Nanobody replacements against a Cardiobacterium endonuclease domain-containing protein

The target is an endonuclease domain-containing protein from Cardiobacterium: MRTRRNEKLQDYAQTLRHNMTDTERCLWQKIRGGQRGNIKFRRQYVIGNYIADFAAPEIHLIIELDGGQHAERQFYDQQRSLFLQSQGYRVLRFWNHDVLQRTDAVLAEILKYCAI

Starting nanobody, numbered sequentially along the chain: QVQLVESGGGLAKPGGSLRLSCVATGTIFRGYFLGWYRQAPGKDRELVAEINLNRKPRYADSVKGRFTISRDDAKNAVYLQMSDLKSEDTAVYYCNISPGTLTFGSLGRDNYWGQGTRVTVSS

The two are predicted to dock like this:
């Protein structure tokens, strides 16, 4: 039986899917619909006690966007990354400014992990 | 300083088998994704097989059912058992280790490659 925390986390994920940031919108428009190697990405994907910004579960890939407050929360970000890795996921992290200003380079990096 | 030493390449006949090995020094494989890539003359390097931290493998479609990747973290080794070899499998094969989390813009960190081992499949 799933806990009430997990059900509330699913509700939060649904809300986040309806309220995309500019960075999320920019990247989502480029990777949605299988347009990168026929890989299906999902937004605000729930895994364990975390919500990943983007995930391709079939290839165990997670994409995380970072708004620059990362240094103050480094310990919590490390725990999140360790958990996702323990579940078999590869995690690619991008700064929001890189997604917005260097979009083609970000996409090229993601494509390296979509080849199969 | 991380070093990857590949072995097991060589000449094989169509339908034959080879087993590639890669052993690391200067690090331990626990916490890393392990992979085999190949590059044929005049072509781009391509992923052949990858095995994650939970020992779950994935394969390129061209080798699925013929190749098996495995890892032995106690020996710091990753293997590629190649069976039913075909001429299109001729390439230089590279061992790769990479961390489970990569931050874009971090130069060359913790993503290591071997020098490669040649596999030739010919009649």
């Amino acid at each position: 039986m799933r806990t009430r925390r997990n059900e509330k986390l699913q509700d939060y994920a649904q809300t986040l899917r309806h309220n995309m940031t500019d960075t999320e919108r920019c990247l989502w428009q480029k990777i949605r619909g299988g347009q990168r190697g026929n890989i299906k990405f999902r937004r605000q994907y729930v895994i364990g006690n975390y919500i990943a910004d983007f995930a391709a579960p079939e290839i165990h890939l997670i994409i995380e966007l970072d708004g620059g407050q990362h240094a103050e929360r480094q310990f919590y970000d490390q725990q999140r990354s360790l958990f996702l890795q323990s579940q078999g996921y590869r995690v690619l992290r991008f700064w929001n400014h890189d997604v917005l200003q260097r979009t083609d380079a970000v996409l090229a990096e993601i494509l390296k992990y979509c080849a199969i | 300083q991380v070093q990857l030493v590949e072995s097991g390449g060589g000449l094989a006949k169509p339908g034959g088998s080879l087993r590639l090995s890669c052993v690391a020094t200067g690090t331990i494989f626990r916490g890393y994704f392990l992979g085999w890539y190949r590059q044929a003359p005049g072509k781009d390097r391509e992923l052949v097989a990858e095995i994650n931290l939970n020992r779950k493998p994935r394969y390129a479609d061209s080798v699925k059912g013929r190749f098996t990747i495995s890892r032995d973290d106690a020996k710091n080794a990753v293997y590629l058992q190649m069976s039913d070899l075909k001429s299109e499998d001729t390439a230089v094969y590279y061992c790769n280790i990479s961390p489970g989390t990569l931050t874009f813009g971090s130069l060359g960190r913790d993503n290591y490659w071997g020098q490669g081992t040649r596999v030739t499949v010919s009649s």

All the complexes here are computer models, so the contacts and binding outcomes are predictions, not measurements.

1. The first mutant carries Phe104Pro in the binder's CDR3. Phe104 makes a backbone hydrogen bond with target Arg93 and lies against target Phe94, Asp98, Arg102, Ala105, Val106 and Glu109. This variant is predicted to bind less tightly than the starting design, which stays. Pro104 contacts target Arg93, Phe94 and Trp95, while binder Leu107 and Gly108 reach target Phe94 and Glu109, respectively. These gains probably do not repay the loss of the broad aromatic contact and the bond to Arg93.

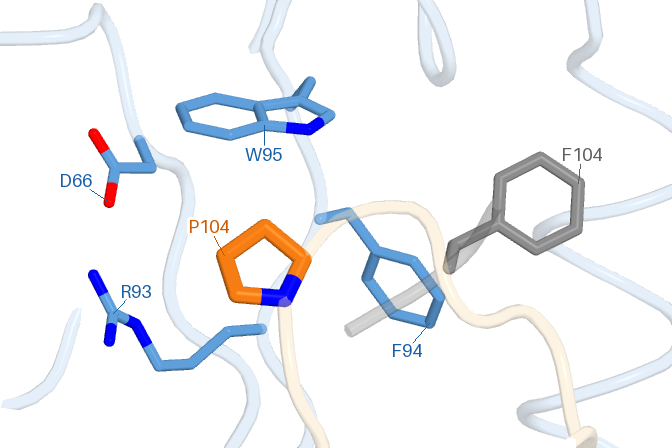
Phe104Pro near target Arg93, Phe94 and Trp95, with the old binder laid onto the new pose, the old side chain gray, the new one orange and target residues blue. Throughout, dashed lines are the polar contacts of just the one model drawn; only those that persist from model to model count as bonds in the text.

2. Next come Phe33Val, Gly100Ser and Leu102Glu. Phe33 in CDR1 rests on target Tyr89 and Arg90. In CDR3, Gly100 and Leu102 pair with the backbone of the target strand carrying Val91 and Arg93, and Leu102 covers target Leu92 and Tyr113. The predicted interaction suffers badly, and no reliable pose emerges. A charge against that hydrophobic patch is a plausible cause, though the replacements cannot be separated.

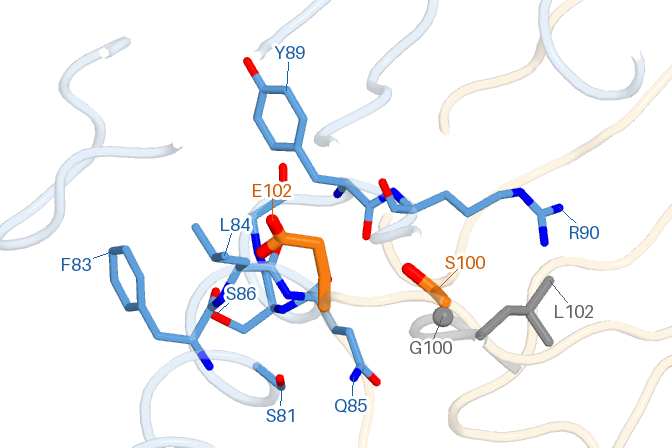
Leu102Glu and Gly100Ser laid onto the earlier pose, with target Gln85, Tyr89 and Arg90.

3. Leu107Arg changes a CDR3 residue that has no consistent contact with the target. The mutant is predicted to roughly preserve affinity, and the starting design stays. Arg107 finds no steady partner either, which probably explains why the added charge matters so little.

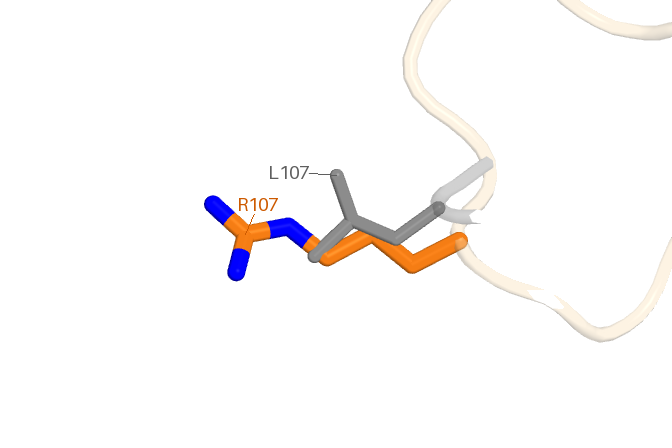
Leu107Arg, with no target residue close enough to draw.

4. Phe33Leu alone replaces the ring that sits on target Tyr89 and Arg90. The variant is expected to bind far less tightly than the starting design, and its placement is uncertain. Leucine is still hydrophobic, so the position seems to need the size or flat face of phenylalanine, a shape well suited to lying along an arginine.

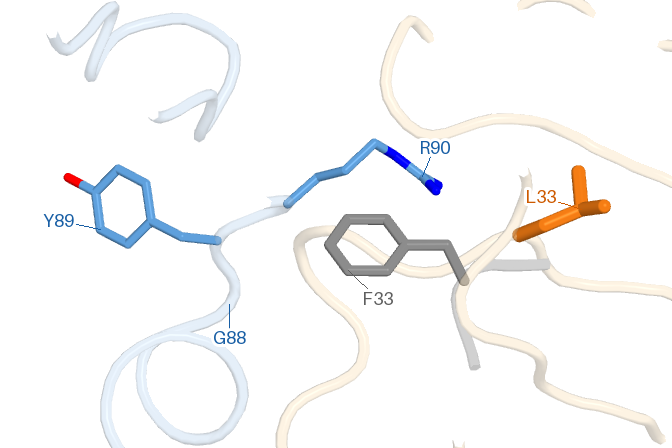
Phe33Leu beside target Gly88, Tyr89 and Arg90.

5. This mutant combines Leu53Asn in CDR2 with Gly100Thr and Thr101Ile. Leu53 touches target Gln85, Gly100 pairs with the target Val91 backbone, and Thr101 hydrogen-bonds to Gln85 while touching target Val91 and Arg93. The modeled interaction benefits, making this the best design so far. Asn53 bonds to the Gln85 backbone, and Thr100 keeps the strand pairing while taking over a bond to Gln85. Ile101 adds packing against target Ser81, and binder Phe33 reaches target Gly88. The gain may come from this sharing of polar and nonpolar jobs, and all three replacements carry forward.

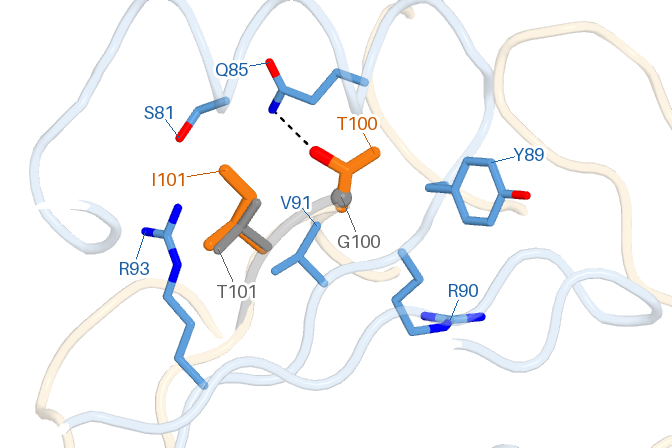
Thr101Ile and Gly100Thr with target Ser81, Gln85, Val91 and Arg93.

6. Phe33Gly, Asn52Thr and Ser98Leu come together. Phe33 covers target Gly88 through Arg90, Asn52 in CDR2 bonds to the Gly88 backbone, and Ser98 in CDR3 bonds to Arg90. The mutant is predicted to lower affinity sharply and has no dependable pose. Losing the ring could be enough, judging by mutant 4, and leucine also lacks serine's bonding hydroxyl.

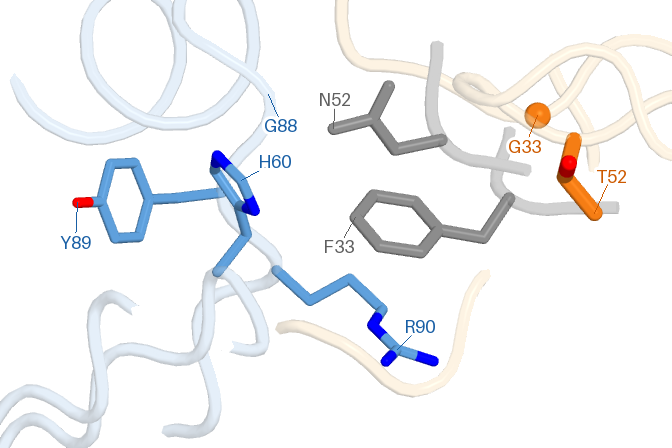
Phe33Gly and Asn52Thr near target His60, Gly88, Tyr89 and Arg90.

7. Here the replacements are Glu50Trp, Asn52Leu and Leu102Phe. Glu50 in CDR2 forms a salt bridge with target Arg90, Asn52 bonds to target Gly88, and Leu102 sits against target Leu92 and Tyr113. The variant is expected to bind far more weakly than the best design so far. No clear binding mode remains, but trading two polar partners for hydrophobic side chains is probably costly, and Phe102 may add crowding.

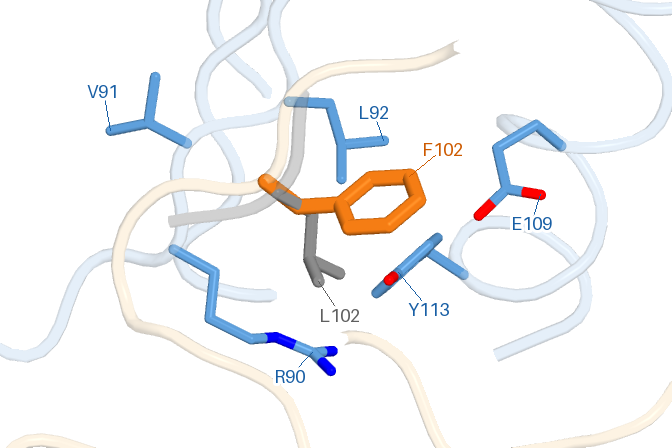
Leu102Phe with target Val91, Leu92 and Tyr113.

8. Leu107Arg is now tried on the design from mutant 5, where Leu107 still has no steady target contact. The predicted interaction is essentially unaffected, and the replacement is not kept. Arginine again makes no lasting contact, presumably staying in solvent.

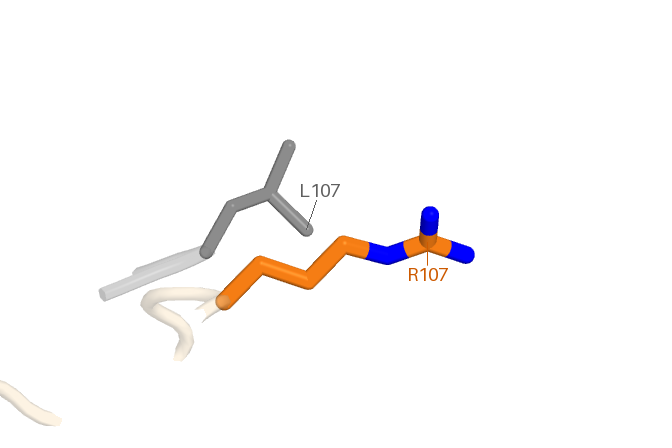
Leu107Arg, with no target residue within drawing range.

9. Glu50Arg, Ser98Met and Pro99Gln all surround target Arg90, which Glu50 holds by a salt bridge, Ser98 hydrogen-bonds and Pro99 only grazes. The mutant is computed to be strongly affinity-lowering, with no trustworthy pose. A likely reason is that Arg90 loses its side-chain partners and would face another positive charge.

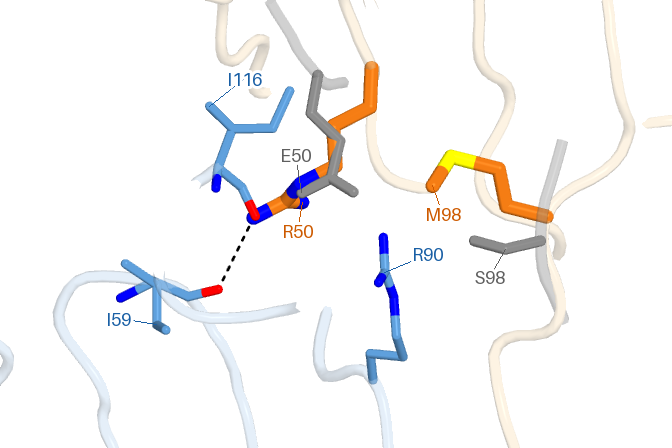
Glu50Arg and Ser98Met near target Ile59, Arg90 and Ile116.

10. Thr100Tyr changes the residue that packs against and bonds to target Gln85 while pairing with the target Val91 backbone. The variant is predicted to bind less tightly than the best design so far. Tyr100 keeps those interactions and adds target Ser81, so the contacts do not explain the drop. Possibly the compact, beta-branched threonine fits this stretch of loop better.

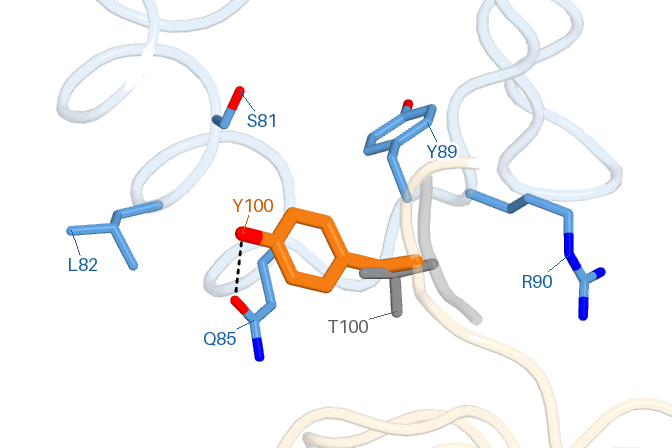
Thr100Tyr beside target Ser81, Leu82 and Gln85.

11. This mutant has Phe33Leu, Tyr59Leu and Phe104Tyr. Phe33 lies over target Gly88 through Arg90, Tyr59 in CDR2 brushes target Ile116, and Phe104 contacts the target patch around Phe94 and Val106. The modeled interaction suffers greatly, and the binder cannot be placed with confidence. Phe33Leu did similar damage alone, so little can be concluded about the other two.

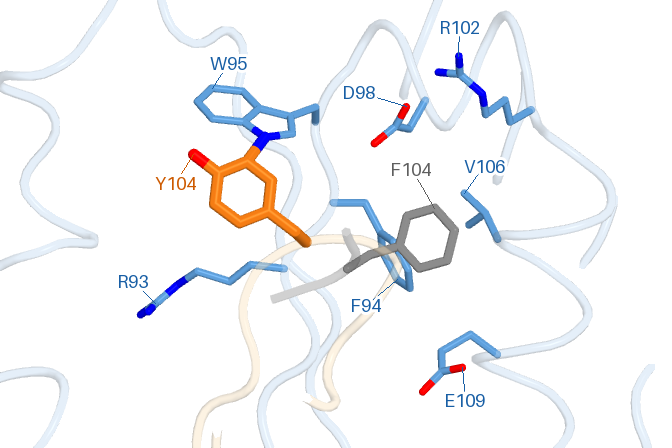
Phe104Tyr with target Phe94, Asp98, Val106 and Glu109.

12. Arg58Met, Tyr59Trp and Phe104Ser follow. Arg58 in CDR2 touches target Ile59 and bonds to the target Tyr113 backbone, though it lies near the like charge of target Arg90. Tyr59 skims target Ile116, and Phe104 covers the target's Phe94 patch. Predicted affinity falls steeply, with no settled pose. Any relief of charge repulsion is probably outweighed by losing the arginine's hydrogen bond and the ring's packing.

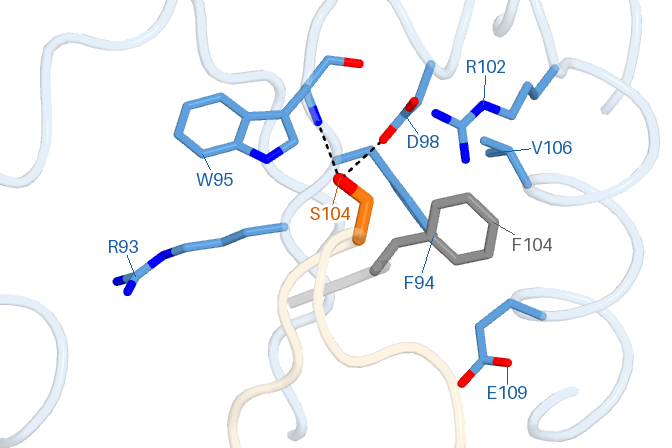
Phe104Ser with target Arg93, Phe94, Val106 and Glu109.

13. Phe33Met, Arg58Ile and Pro99Gly alter each CDR. Phe33 rests on target Gly88 through Arg90, Arg58 contacts target Ile59 and Tyr113, and Pro99 lightly touches Arg90. The variant is expected to bind much less tightly than the best design so far and yields no reliable complex. The missing ring is again a suspect, and glycine may also loosen CDR3.

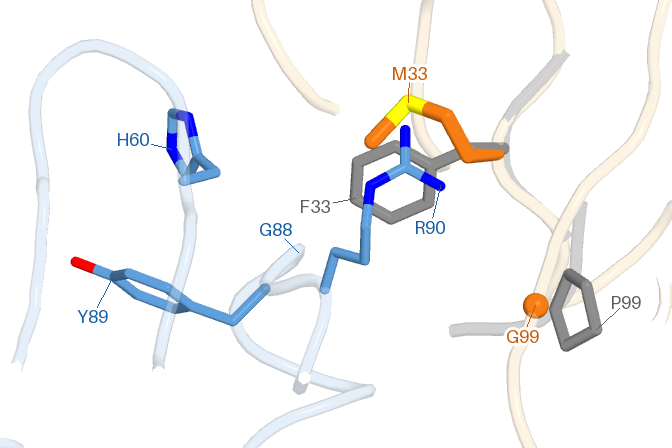
Phe33Met and Pro99Gly laid onto the earlier pose, with target His60, Gly88, Tyr89 and Arg90.

14. Gly31Asn in CDR1 joins Leu102Ile and Leu107Arg. Gly31 and Leu107 have no steady contacts, while Leu102 pairs with the target strand and covers target Leu92 and Tyr113. The predicted interaction benefits, and all three enter the best design so far. Asn31 touches target Gln85, and Ile102 keeps leucine's contacts while adding target Arg90. The binder's Pro99 backbone bonds to Arg90, although its Ile101 loses target Arg93. Arg107 still has no partner and was neutral alone, so the gain probably comes from position 31, 102 or both.

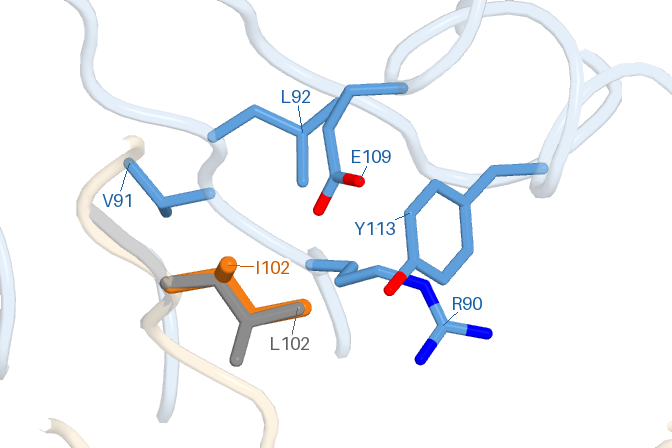
Leu102Ile against target Arg90, Leu92 and Tyr113.

15. Next are Asn53Ile, Thr100Gly and Ile102Gln. Asn53 and Thr100 both bond to target Gln85, and Ile102 lies on target Arg90, Leu92 and Tyr113. The mutant is predicted to be strongly affinity-lowering, and its pose is unresolved. It removes polar side chains around Gln85 while putting one on a hydrophobic patch, and either change could hurt.

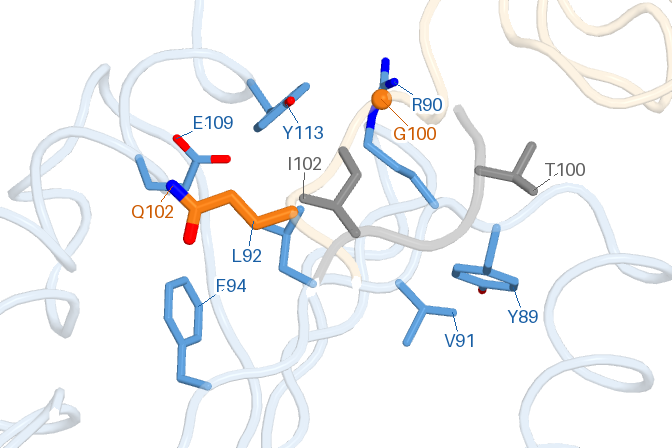
Ile102Gln and Thr100Gly laid onto the earlier pose, with target Arg90, Val91, Leu92 and Tyr113.

16. Phe104Pro is tried on the design from mutant 14, where Phe104 still bonds to the target Arg93 backbone and covers the patch that includes target Phe94 and Glu109. The variant is predicted to bind more tightly and becomes the best design so far. Pro104 lies against target Arg93, Phe94 and Trp95, while binder Arg107 now bonds to the Arg93 backbone and contacts Phe94 and Glu109. Arginine seems to take over jobs that phenylalanine gives up, including a hydrogen bond that the Leu107 side chain could not supply in mutant 1. That is an inference, since the two backgrounds also differ elsewhere.

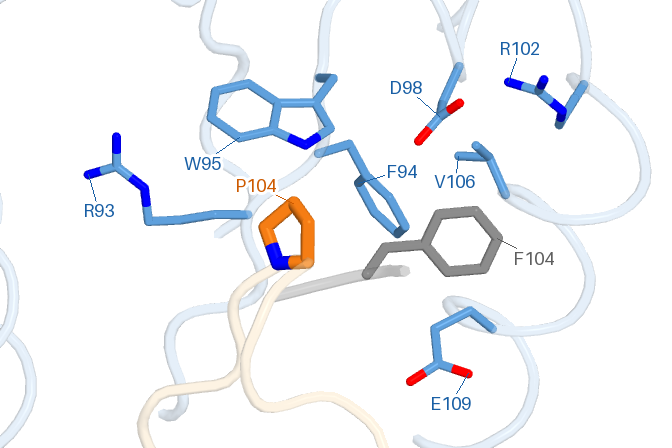
Phe104Pro with target Arg93, Phe94, Trp95 and Glu109.

17. Pro99Ala, Thr103Ile and Pro104Leu all lie in CDR3. The Pro99 backbone bonds to target Arg90, Thr103 rests on target Arg93, and Pro104 touches target Arg93 through Trp95. The computed interaction suffers heavily. Ala99 keeps its bond, but Ile103 hardly reaches Arg93. Leu104 pairs with the Arg93 backbone and touches target Phe94, Asp98 and Val106, giving up Trp95. Binder Arg107 loses its hold on Arg93 and Phe94, and binder Asn31 leaves target Gln85. Disrupting the Pro104 and Arg107 arrangement may account for much of the loss.

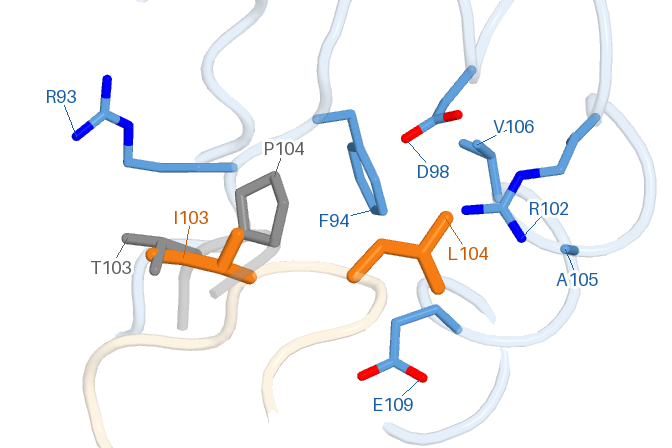
Pro104Leu and Thr103Ile with target Arg93, Phe94, Asp98 and Val106.

18. This mutant combines Arg58Ala, Thr100Ser and Ile102Gln. Arg58 touches target Ile59 and bonds to the backbones of target Tyr113 and Ala115. Thr100 engages target Gln85, and Ile102 covers target Arg90, Leu92 and Tyr113. The prediction is a large loss of affinity. Ala58 touches only target Ile116, and Ser100 keeps its hydrogen bonds but loses its packing. Gln102 retains just target Val91 and Leu92, while binder Phe33 loses target His60 and binder Pro99 its bond to Arg90. New contacts from binder Glu50 and Ile101 apparently cannot offset these scattered losses.

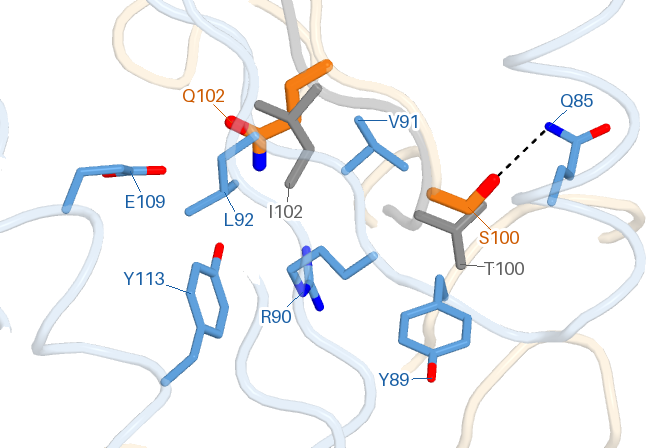
Ile102Gln and Thr100Ser with target Gln85, Val91, Leu92 and Tyr113.

The best design overall is mutant 16, which has a confidently modeled interface and is predicted to bind far better than the start. It carries Gly31Asn, Leu53Asn, Gly100Thr, Thr101Ile, Leu102Ile, Phe104Pro and Leu107Arg.

Final sequence: QVQLVESGGGLAKPGGSLRLSCVATGTIFRNYFLGWYRQAPGKDRELVAEINNNRKPRYADSVKGRFTISRDDAKNAVYLQMSDLKSEDTAVYYCNISPTIITPGSRGRDNYWGQGTRVTVSS

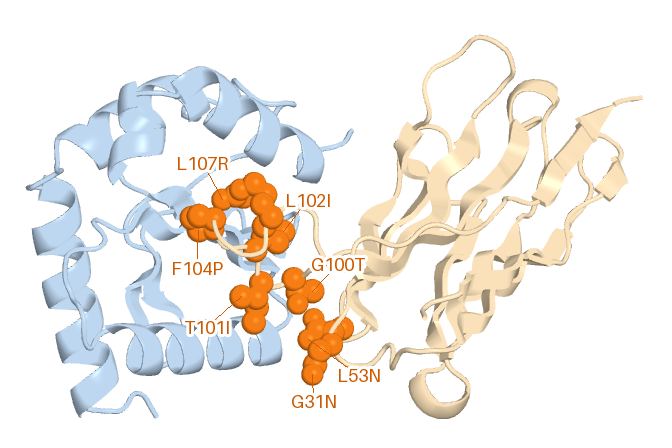
The whole final complex, with the target pale blue, the binder pale orange and the side chains that differ from the start as orange spheres.

For this target, the predictions favor a CDR3 that pairs backbone to backbone with the target strand at Val91 and Arg93. Binder position 100 does better with threonine than tyrosine, and position 102 suits leucine or isoleucine over target Leu92 and Tyr113. Around target Gln85, the favored binder set is Asn31, Asn53, Thr100 and Ile101, although each arrived in a combination. At the other end, binder Pro104 is favored with Arg107 present, which forms a salt bridge with target Glu109 in the final model. Neither replacement helps the starting design alone.

Around target Arg90, the predictions favor keeping the binder's aromatic Phe33, acidic Glu50 and small polar Ser98, with its Asn52 and Arg58 bonding to nearby target backbone. The clearest thing to avoid is losing the ring at position 33. Combined replacements also argue against a polar or charged residue at 102, a positive or bulky one at 50, and removing the side-chain hydrogen bonds of CDR2.